This site asks a binder to satisfy mixed chemistry within a small area. Acidic and basic side chains lie among aromatic rings and stretches of loop backbone, so a group that suits one neighbour may be unwelcome to the next. The target is a DUF551 domain-containing protein from the Klebsiella/Raoultella group, possibly a single domain of it, and the binder is a helical minibinder of 91 residues.

Target sequence: MTKSTISRERVVALIAEHSYDSALVDALEHLLAAIDSEPVAWTWHYREQWHVTNDERRAEFVAKDGDVAVLPLYRHAQPAPAVPGKWIPVSERMPEDRTQVILWDAEIGEVTSGHYSHKTHTFYHCGDAIENEITHWMPPPCAPQEVNHG

Starting binder: SAERMYERLSESPERFAEFLRWLLERVLEARRGEPLFDAEEFRGMIERKIEKVKRGEVDEDLFEDFLFDLSVMDSELGEEGVERLVDEFFQ

Here is the predicted structure of the unmutated complex.
């Protein structure tokens, strides 16, 4: 979002406003698909935990110097080899108690990580309660793939 | 147990803060030279918790959530690992 001259929110609004004009809607939907083809965050597995950043420079450092596979996260589910999964609204269901999850902070439009406490009804990140509204979550990817043929 | 650890640490906010400072230095030394360990983030997390401890703002629930976040930062800092470190600190 920070590198686009037109925001995703604006494109969505224009599509709704011009639904009567199929040619314009087609163009706007193509633009929206291009916007949504870019990662919103990156994740990797290190020392038995999944880590997340929304900072492309951090992701580049990890990919270059960390000897781990860095996986992009997208707004919509992607075919393999991207992280398969979709954002789960908190209104639909909350994550399991004290389970590492990927979080969407709707107030600032950023991805972060954390866990949900069923005891306090609060999301936590890095030792602190998250004050902003978390609207969606995603389980982390599966650990490096094991193949069990059953 | 987390309850037992909290009971020992919470007897004195000063000792609790000392434990956290000792833990910080020990982990930073153990992870020195590991490029994927985010030492800056870990230090920030611990220092913010120290300040909350000094202000009396850490109850047992917050301590339990903090323990979980420690394990995310370093898998060897799960409850059993931290419990051994608490035992060592108080010897």
């Amino acid at each position: 979002m920070t590198k686009s001259t037109i925001s995703r929110e604006r494109v969505v609004a224009l599509i709704a406003e011009h639904s009567y004009d199929s040619a314009l809607v087609d163009a706007l939907e193509h633009l929206l698909a291009a916007i949504d083809s870019e990662p919103v965050a990156w994740t990797w597995h290190y020392r038995e935990q999944w880590h997340v950043t929304n900072d492309e420079r951090r992701a580049e450092f990890v990919a270059k110097d960390g000897d781990v596979a860095v996986l992009p996260l997208y707004r919509h589910a992607q075919p393999a080899p991207a992280v398969p999964g979709k954002w789960i609204p908190v209104s639909e269901r909350m994550p399991e108690d004290r389970t590492q999850v990927i979080l969407w902070d709707a107030e600032i439009g950023e991805v972060t990580s954390g866990h949900y406490s069923h005891k306090t009804h609060t999301f936590y990140h890095c030792g602190d309660a998250i004050e902003n509204e978390i609207t969606h979550w995603m389980p982390p990817p599966c650990a490096p793939q094991e193949v069990n043929h059953g | 147990s987390a309850e037992r650890m909290y009971e020992r640490l919470s007897e004195s906010p000063e000792r609790f803060a000392e434990f956290l400072r000792w833990l910080l230095e020990r982990v930073l030394e153990a992870r020195r030279g590991e490029p994927l360990f985010d030492a800056e983030e870990f230090r920030g997390m611990i220092e913010r918790k120290i300040e909350k401890v000094k202000r009396g703002e850490v109850d047992e629930d917050l301590f339990e959530d903090f323990l979980f976040d420690l394990s995310v930062m370093d898998s060897e800092l799960g409850e059993e690992g931290v419990e051994r470190l608490v035992d060592e600190f108080f010897q």

All structures and outcomes here are computed, not measured, with each design judged by its modelled interface. Every candidate makes substitutions in the incumbent, the best binder so far, and is compared with it.

## Candidate 1

With E41D, K52E and E64Y, the design ranks lower, and the model cannot place it reliably. In the starting binder, Glu41 rests against target Cys126, Lys52 forms a salt bridge with target Asp128, and Glu64 pairs with target Arg98 and Lys119. Reversing one charge and erasing another plausibly spoils those pairings, though no substitution is tested alone.

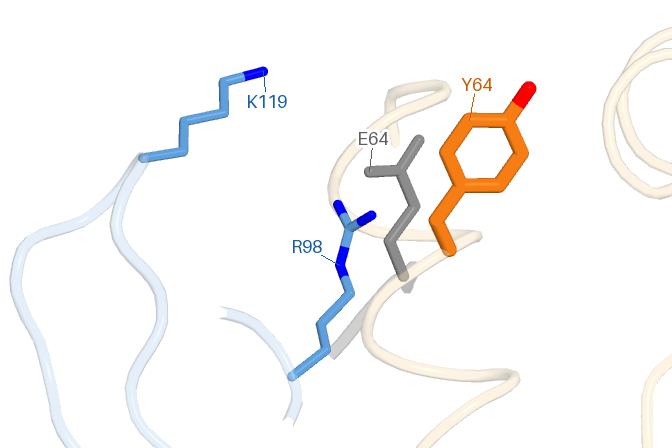
E64Y near target Arg98 and Lys119, with the old side chain gray, the new one orange and target residues blue. Here and below, any dashes link polar atoms that lie close in one sampled model; the text follows the consensus of the predictions, so the two can differ.

## Candidate 2

L36F, D38I, L62F and D65T give a poorer predicted binder, with no dependable binding arrangement. The incumbent's Leu36 nestles among target Tyr46, Val62, Gly66 and Val68, and its Leu62 meets target Tyr124; phenylalanine may be too bulky for either spot. The other substitutions remove the acids that pair with target Arg58 and Arg98.

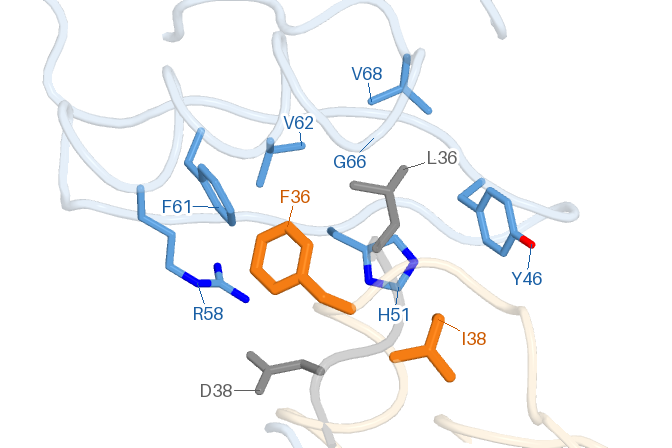
L36F and D38I with target Tyr46, Arg58, Phe61 and Val62.

## Candidate 3

R31N, M45F, D65N and D87N together come out behind in the prediction, leaving the binder's position uncertain. Beforehand, binder Arg31 sits near the like-charged target Arg47, Met45 lies on target Cys126 and Gly127, and Asp65 engages target Arg98, His115 and Tyr124. Binder Asp87 has no consistent partner. The setback cannot be assigned to any one substitution.

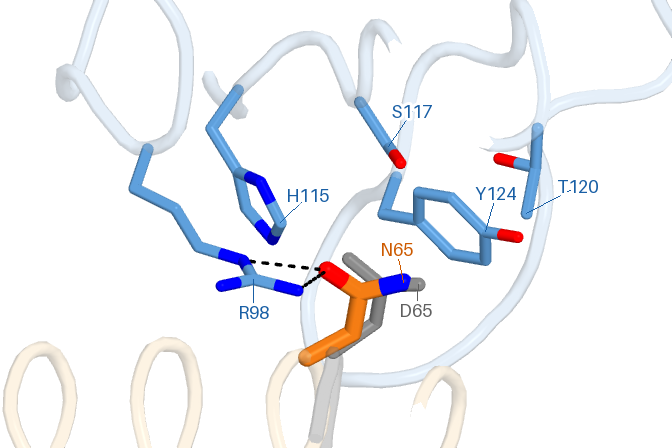
D65N beside target Arg98, His115 and Tyr124.

## Candidate 4

D65N alone is predicted to boost binding greatly, and it makes the new incumbent. On helix 4, Asn65 keeps the hydrogen bond to target His115 and the packing against target Tyr124, while giving up the salt bridge to target Arg98. Binder Glu64 also loses that arginine, and binder Lys49 gains a salt bridge to target Asp128.

Why might shedding a charge help? A neutral amide is probably cheaper to strip of water than a carboxylate, and it may ease repulsion on an acid-rich helix. Candidate 3 shows how a useful substitution can be hidden by its companions.

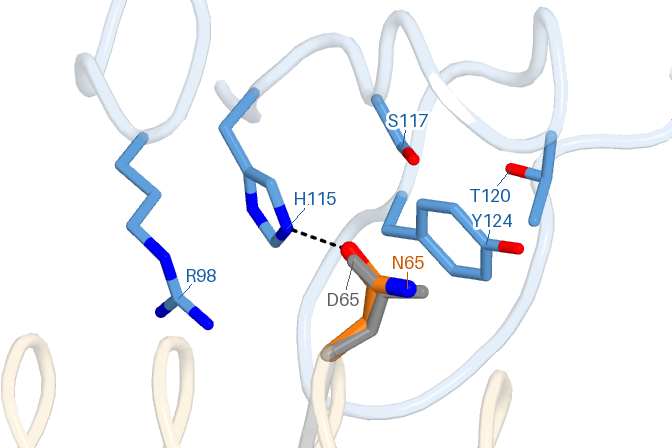
D65N with target Arg98, His115, Ser117, Thr120 and Tyr124.

## Candidate 5

Combining R31N, K49R and E76A ranks far lower. Asn31 gains a hydrogen bond to target Arg47, but Ala76 forfeits the salt bridge to it. Arg49 still pairs with target Asp128, while its backbone partner switches from target Gly127 to Cys126. The binder shifts, and its Glu41, Arg48 and Lys52 lose contacts along that same target loop, which may outweigh the local gains.

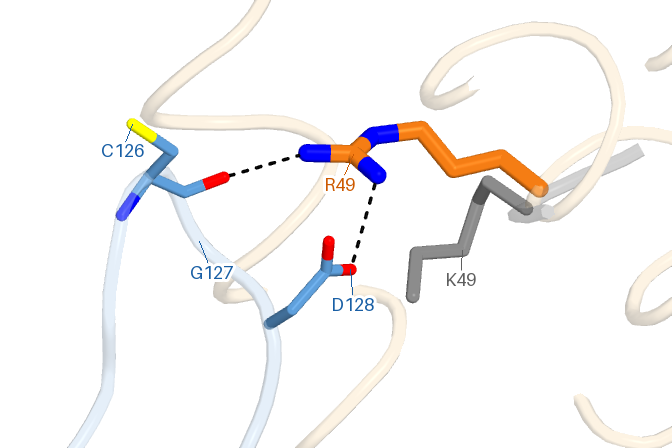
K49R beside target Cys126, Gly127 and Asp128.

## Candidate 6

R31S, R48E, N65I and S71E are predicted to diminish binding sharply. Binder Arg48, on helix 3, had held the backbone of target Cys126 and paired with target Asp128; Glu48 instead sets acid against acid. Ile65 packs against target Ser117 and Tyr124 but cannot hydrogen-bond to His115. Moving position 31 out of contact with target Arg47 and bridging Glu71 to target Arg98 evidently do not compensate.

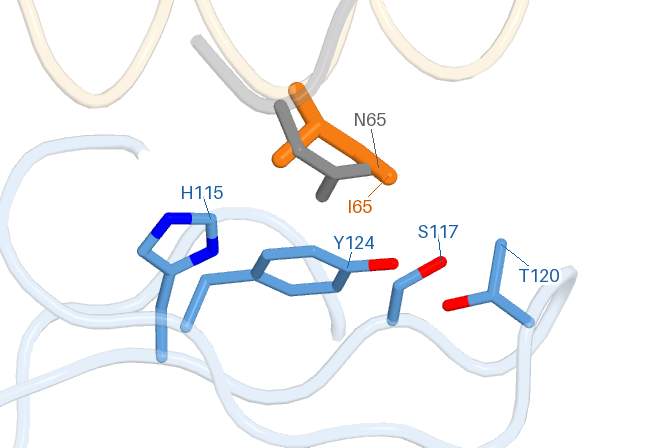
N65I among target His115, Ser117, Thr120 and Tyr124.

## Candidate 7

The design carrying E7R, E34Q, E41Q and S75K comes out ahead in the prediction, and all four are kept. Where binder Ser75 only grazed the target, Lys75 packs against target Glu48 and forms a salt bridge with it. Gln41 preserves the contact with target Cys126, Gln34 drops a hydrogen bond to target Tyr46, and Arg7 makes no regular contact. Binder Phe66 now meets target Gly127. The new charge pair is a plausible contributor, but its share is unknown.

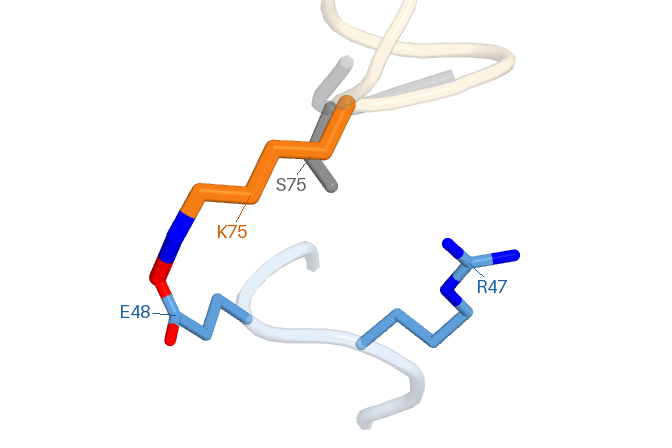
S75K next to target Arg47 and Glu48.

## Candidate 8

F66Y makes a much poorer predicted binder, and no trustworthy complex emerges. The incumbent's Phe66 lies against target Gly127, where the lack of a side chain allows close approach. Tyrosine adds only a hydroxyl, so the likely problem is that this group, fixed at the tip of a rigid ring, finds no room or no partner.

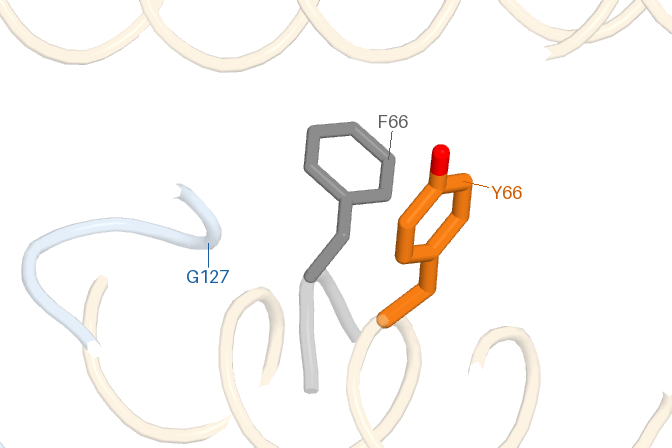
F66Y beside target Gly127.

## Candidate 9

With R31K, K49M and F66Q, the design ranks higher and takes over as incumbent. Gln66 retains the packing against target Gly127 and adds a hydrogen bond to its backbone; a flexible amide may reach where tyrosine's hydroxyl cannot. Met49 abandons the lysine's bonds to target Gly127 and Asp128, and Lys31 remains near target Arg47.

Elsewhere, binder Met45 gains contact with target Gly127, Asp74 pairs with target Arg47, and Lys75 now sits near that arginine, no longer packed against target Glu48. The credit belongs to the set.

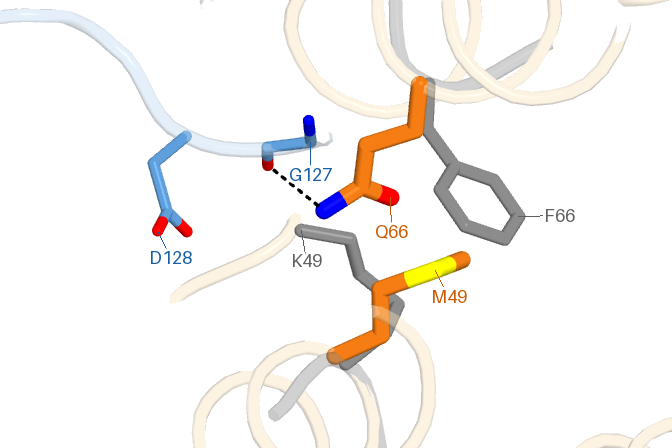
F66Q and K49M with target Gly127 and Asp128.

## Candidate 10

M45G falls far behind in the prediction, without a well-defined placement on the target. Met45 on the binder's helix 3 covers target Cys126 and Gly127. Glycine removes that nonpolar cover and tends to loosen helices, and either effect could explain the loss.

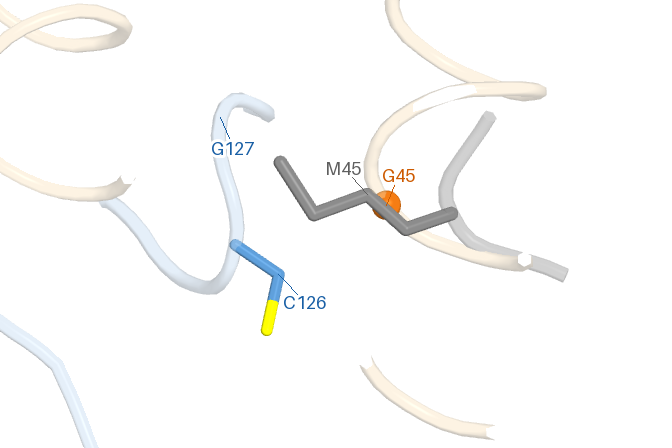
M45G opposite target Cys126 and Gly127.

## Candidate 11

Together, K52L, L62F and F68A rank much lower, and the model no longer settles on a complex. Leucine cannot replace the salt bridge from binder Lys52 to target Asp128, and alanine cannot span target Arg98, Thr99 and His115 as binder Phe68 does. Phe62, also present in candidate 2, may again crowd target Tyr124.

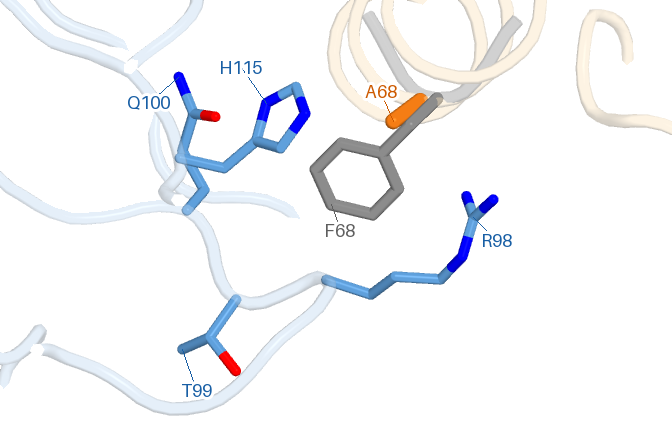
F68A, laid onto the earlier design's pose, with target Arg98, Thr99, Gln100 and His115.

## Candidate 12

A far poorer predicted binder results from D61E, M73S and K75H, with its docking left in doubt. The incumbent's Asp61 packs against target Lys119 and Thr120 and pairs with the lysine, a geometry that the longer glutamate might upset. Binder Met73 only brushes target His51, and Lys75 lies near target Arg47. These contacts do not clearly explain so large a drop.

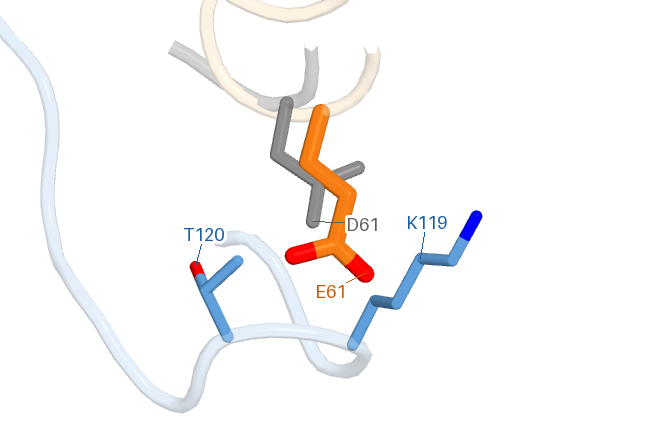
D61E beside target Lys119 and Thr120.

## Candidate 13

L62V is predicted to diminish binding substantially. The shorter valine no longer reaches target Tyr124. Neighbouring hydrogen bonds disappear as well, from binder Asn65 to target His115 and from binder Gln66 to target Gly127. Leucine therefore seems to seat helix 4 so that its polar groups line up.

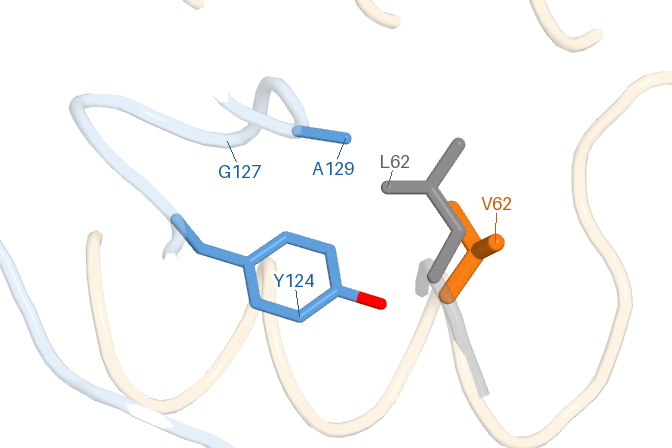
L62V with target Tyr124, Gly127 and Ala129.

## Candidate 14

A2V, G44N, Q66F and K75P leave the design behind in the prediction. Binder positions 2 and 44 have no lasting target contact before or after. Pro75 replaces a like-charge encounter with packing against target Arg47, while Phe66 still touches target Gly127 but loses the backbone hydrogen bond. This fits a preference for glutamine at 66 without proving it.

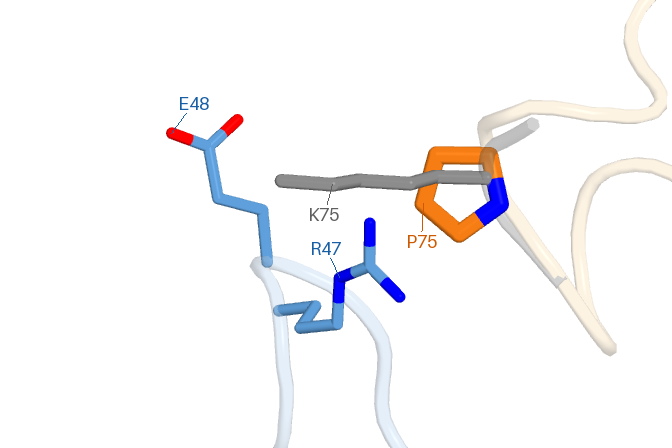
K75P near target Arg47 and Glu48.

## Candidate 15

With L36S, N65L and F68D, the design ranks far lower, and its placement becomes unreliable. Serine is too small to reproduce binder Leu36's packing against target Tyr46, Val62 and Gly66. Leucine at 65 cannot hydrogen-bond to target His115, and aspartate at 68 removes the broad ring. Any of these could contribute.

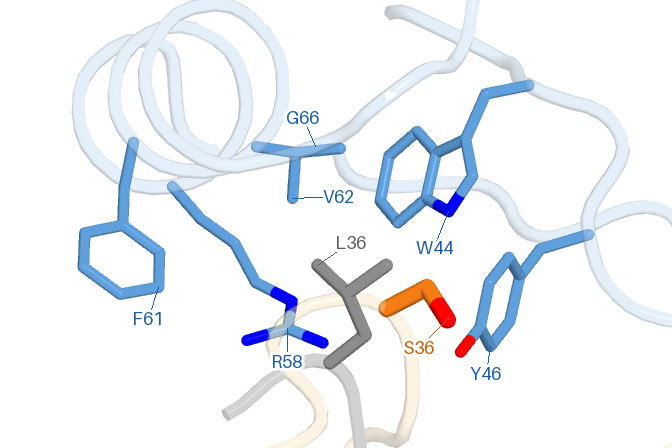
L36S among target Trp44, Tyr46, Phe61, Val62 and Gly66.

## Candidate 16

Q41K, L62E, D74N and K75R produce a much poorer predicted binder. Lys41 still contacts target Cys126 and Arg75 gains a salt bridge to target Glu48, but Asn74 loses the one to target Arg47. Glu62 leaves target Tyr124, and binder Asn65 loses its hydrogen bond to target His115. The resemblance to L62V points toward position 62 as one cause.

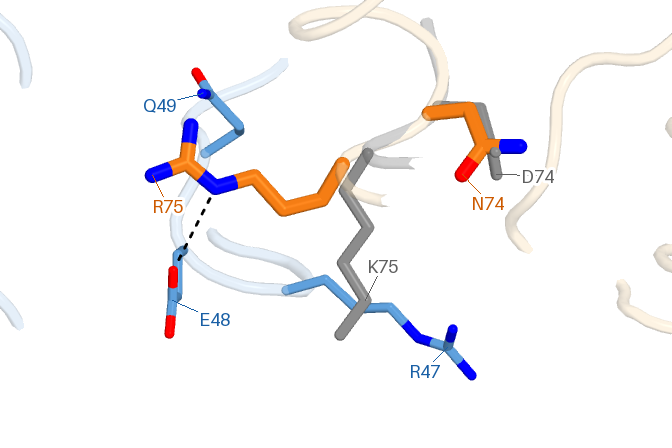
K75R and D74N with target Arg47, Glu48 and Gln49.

## What the target wants

The overall best is candidate 9, which carries E7R, R31K, E34Q, E41Q, K49M, D65N, F66Q and S75K. It ranks far higher than the start, and its interface is predicted with confidence.

Final binder: SAERMYRRLSESPERFAEFLRWLLERVLEAKRGQPLFDAEQFRGMIERMIEKVKRGEVDEDLFENQLFDLSVMDKELGEEGVERLVDEFFQ

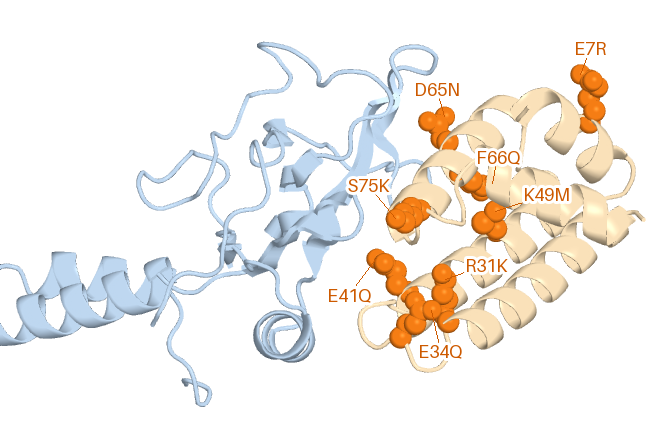
The whole final complex, target pale blue and binder pale orange, with side chains that differ from the start as orange spheres.

The predictions favor close nonpolar packing interleaved with hydrogen bonds, chiefly from the binder's helices 3 and 4. Single substitutions give the firmest evidence: leucine at 62 against target Tyr124, methionine at 45 over target Cys126 and Gly127, and neutral asparagine at 65 beside target His115. Flexible glutamine at 66, bonded to the backbone of target Gly127, is supported only in combination.

With less certainty, the predictions favor retaining binder Leu36 in its nonpolar niche and Phe68 across target Arg98 and His115. Binder Asp69, never varied, hydrogen-bonds to target His115 and the Cys126–Gly127 backbone. Charges should be complementary: bases at binder 48 and 52 for target Asp128, an acid at 61 for target Lys119, and acids at 74 and 76 for target Arg47.

They disfavor shrinking the side chains at 45 or 62, tyrosine at 66, aspartate at 65 and, probably, acids facing target Asp128. On this surface, an extra salt bridge does not appear to repay the loss of well-placed packing and hydrogen bonds.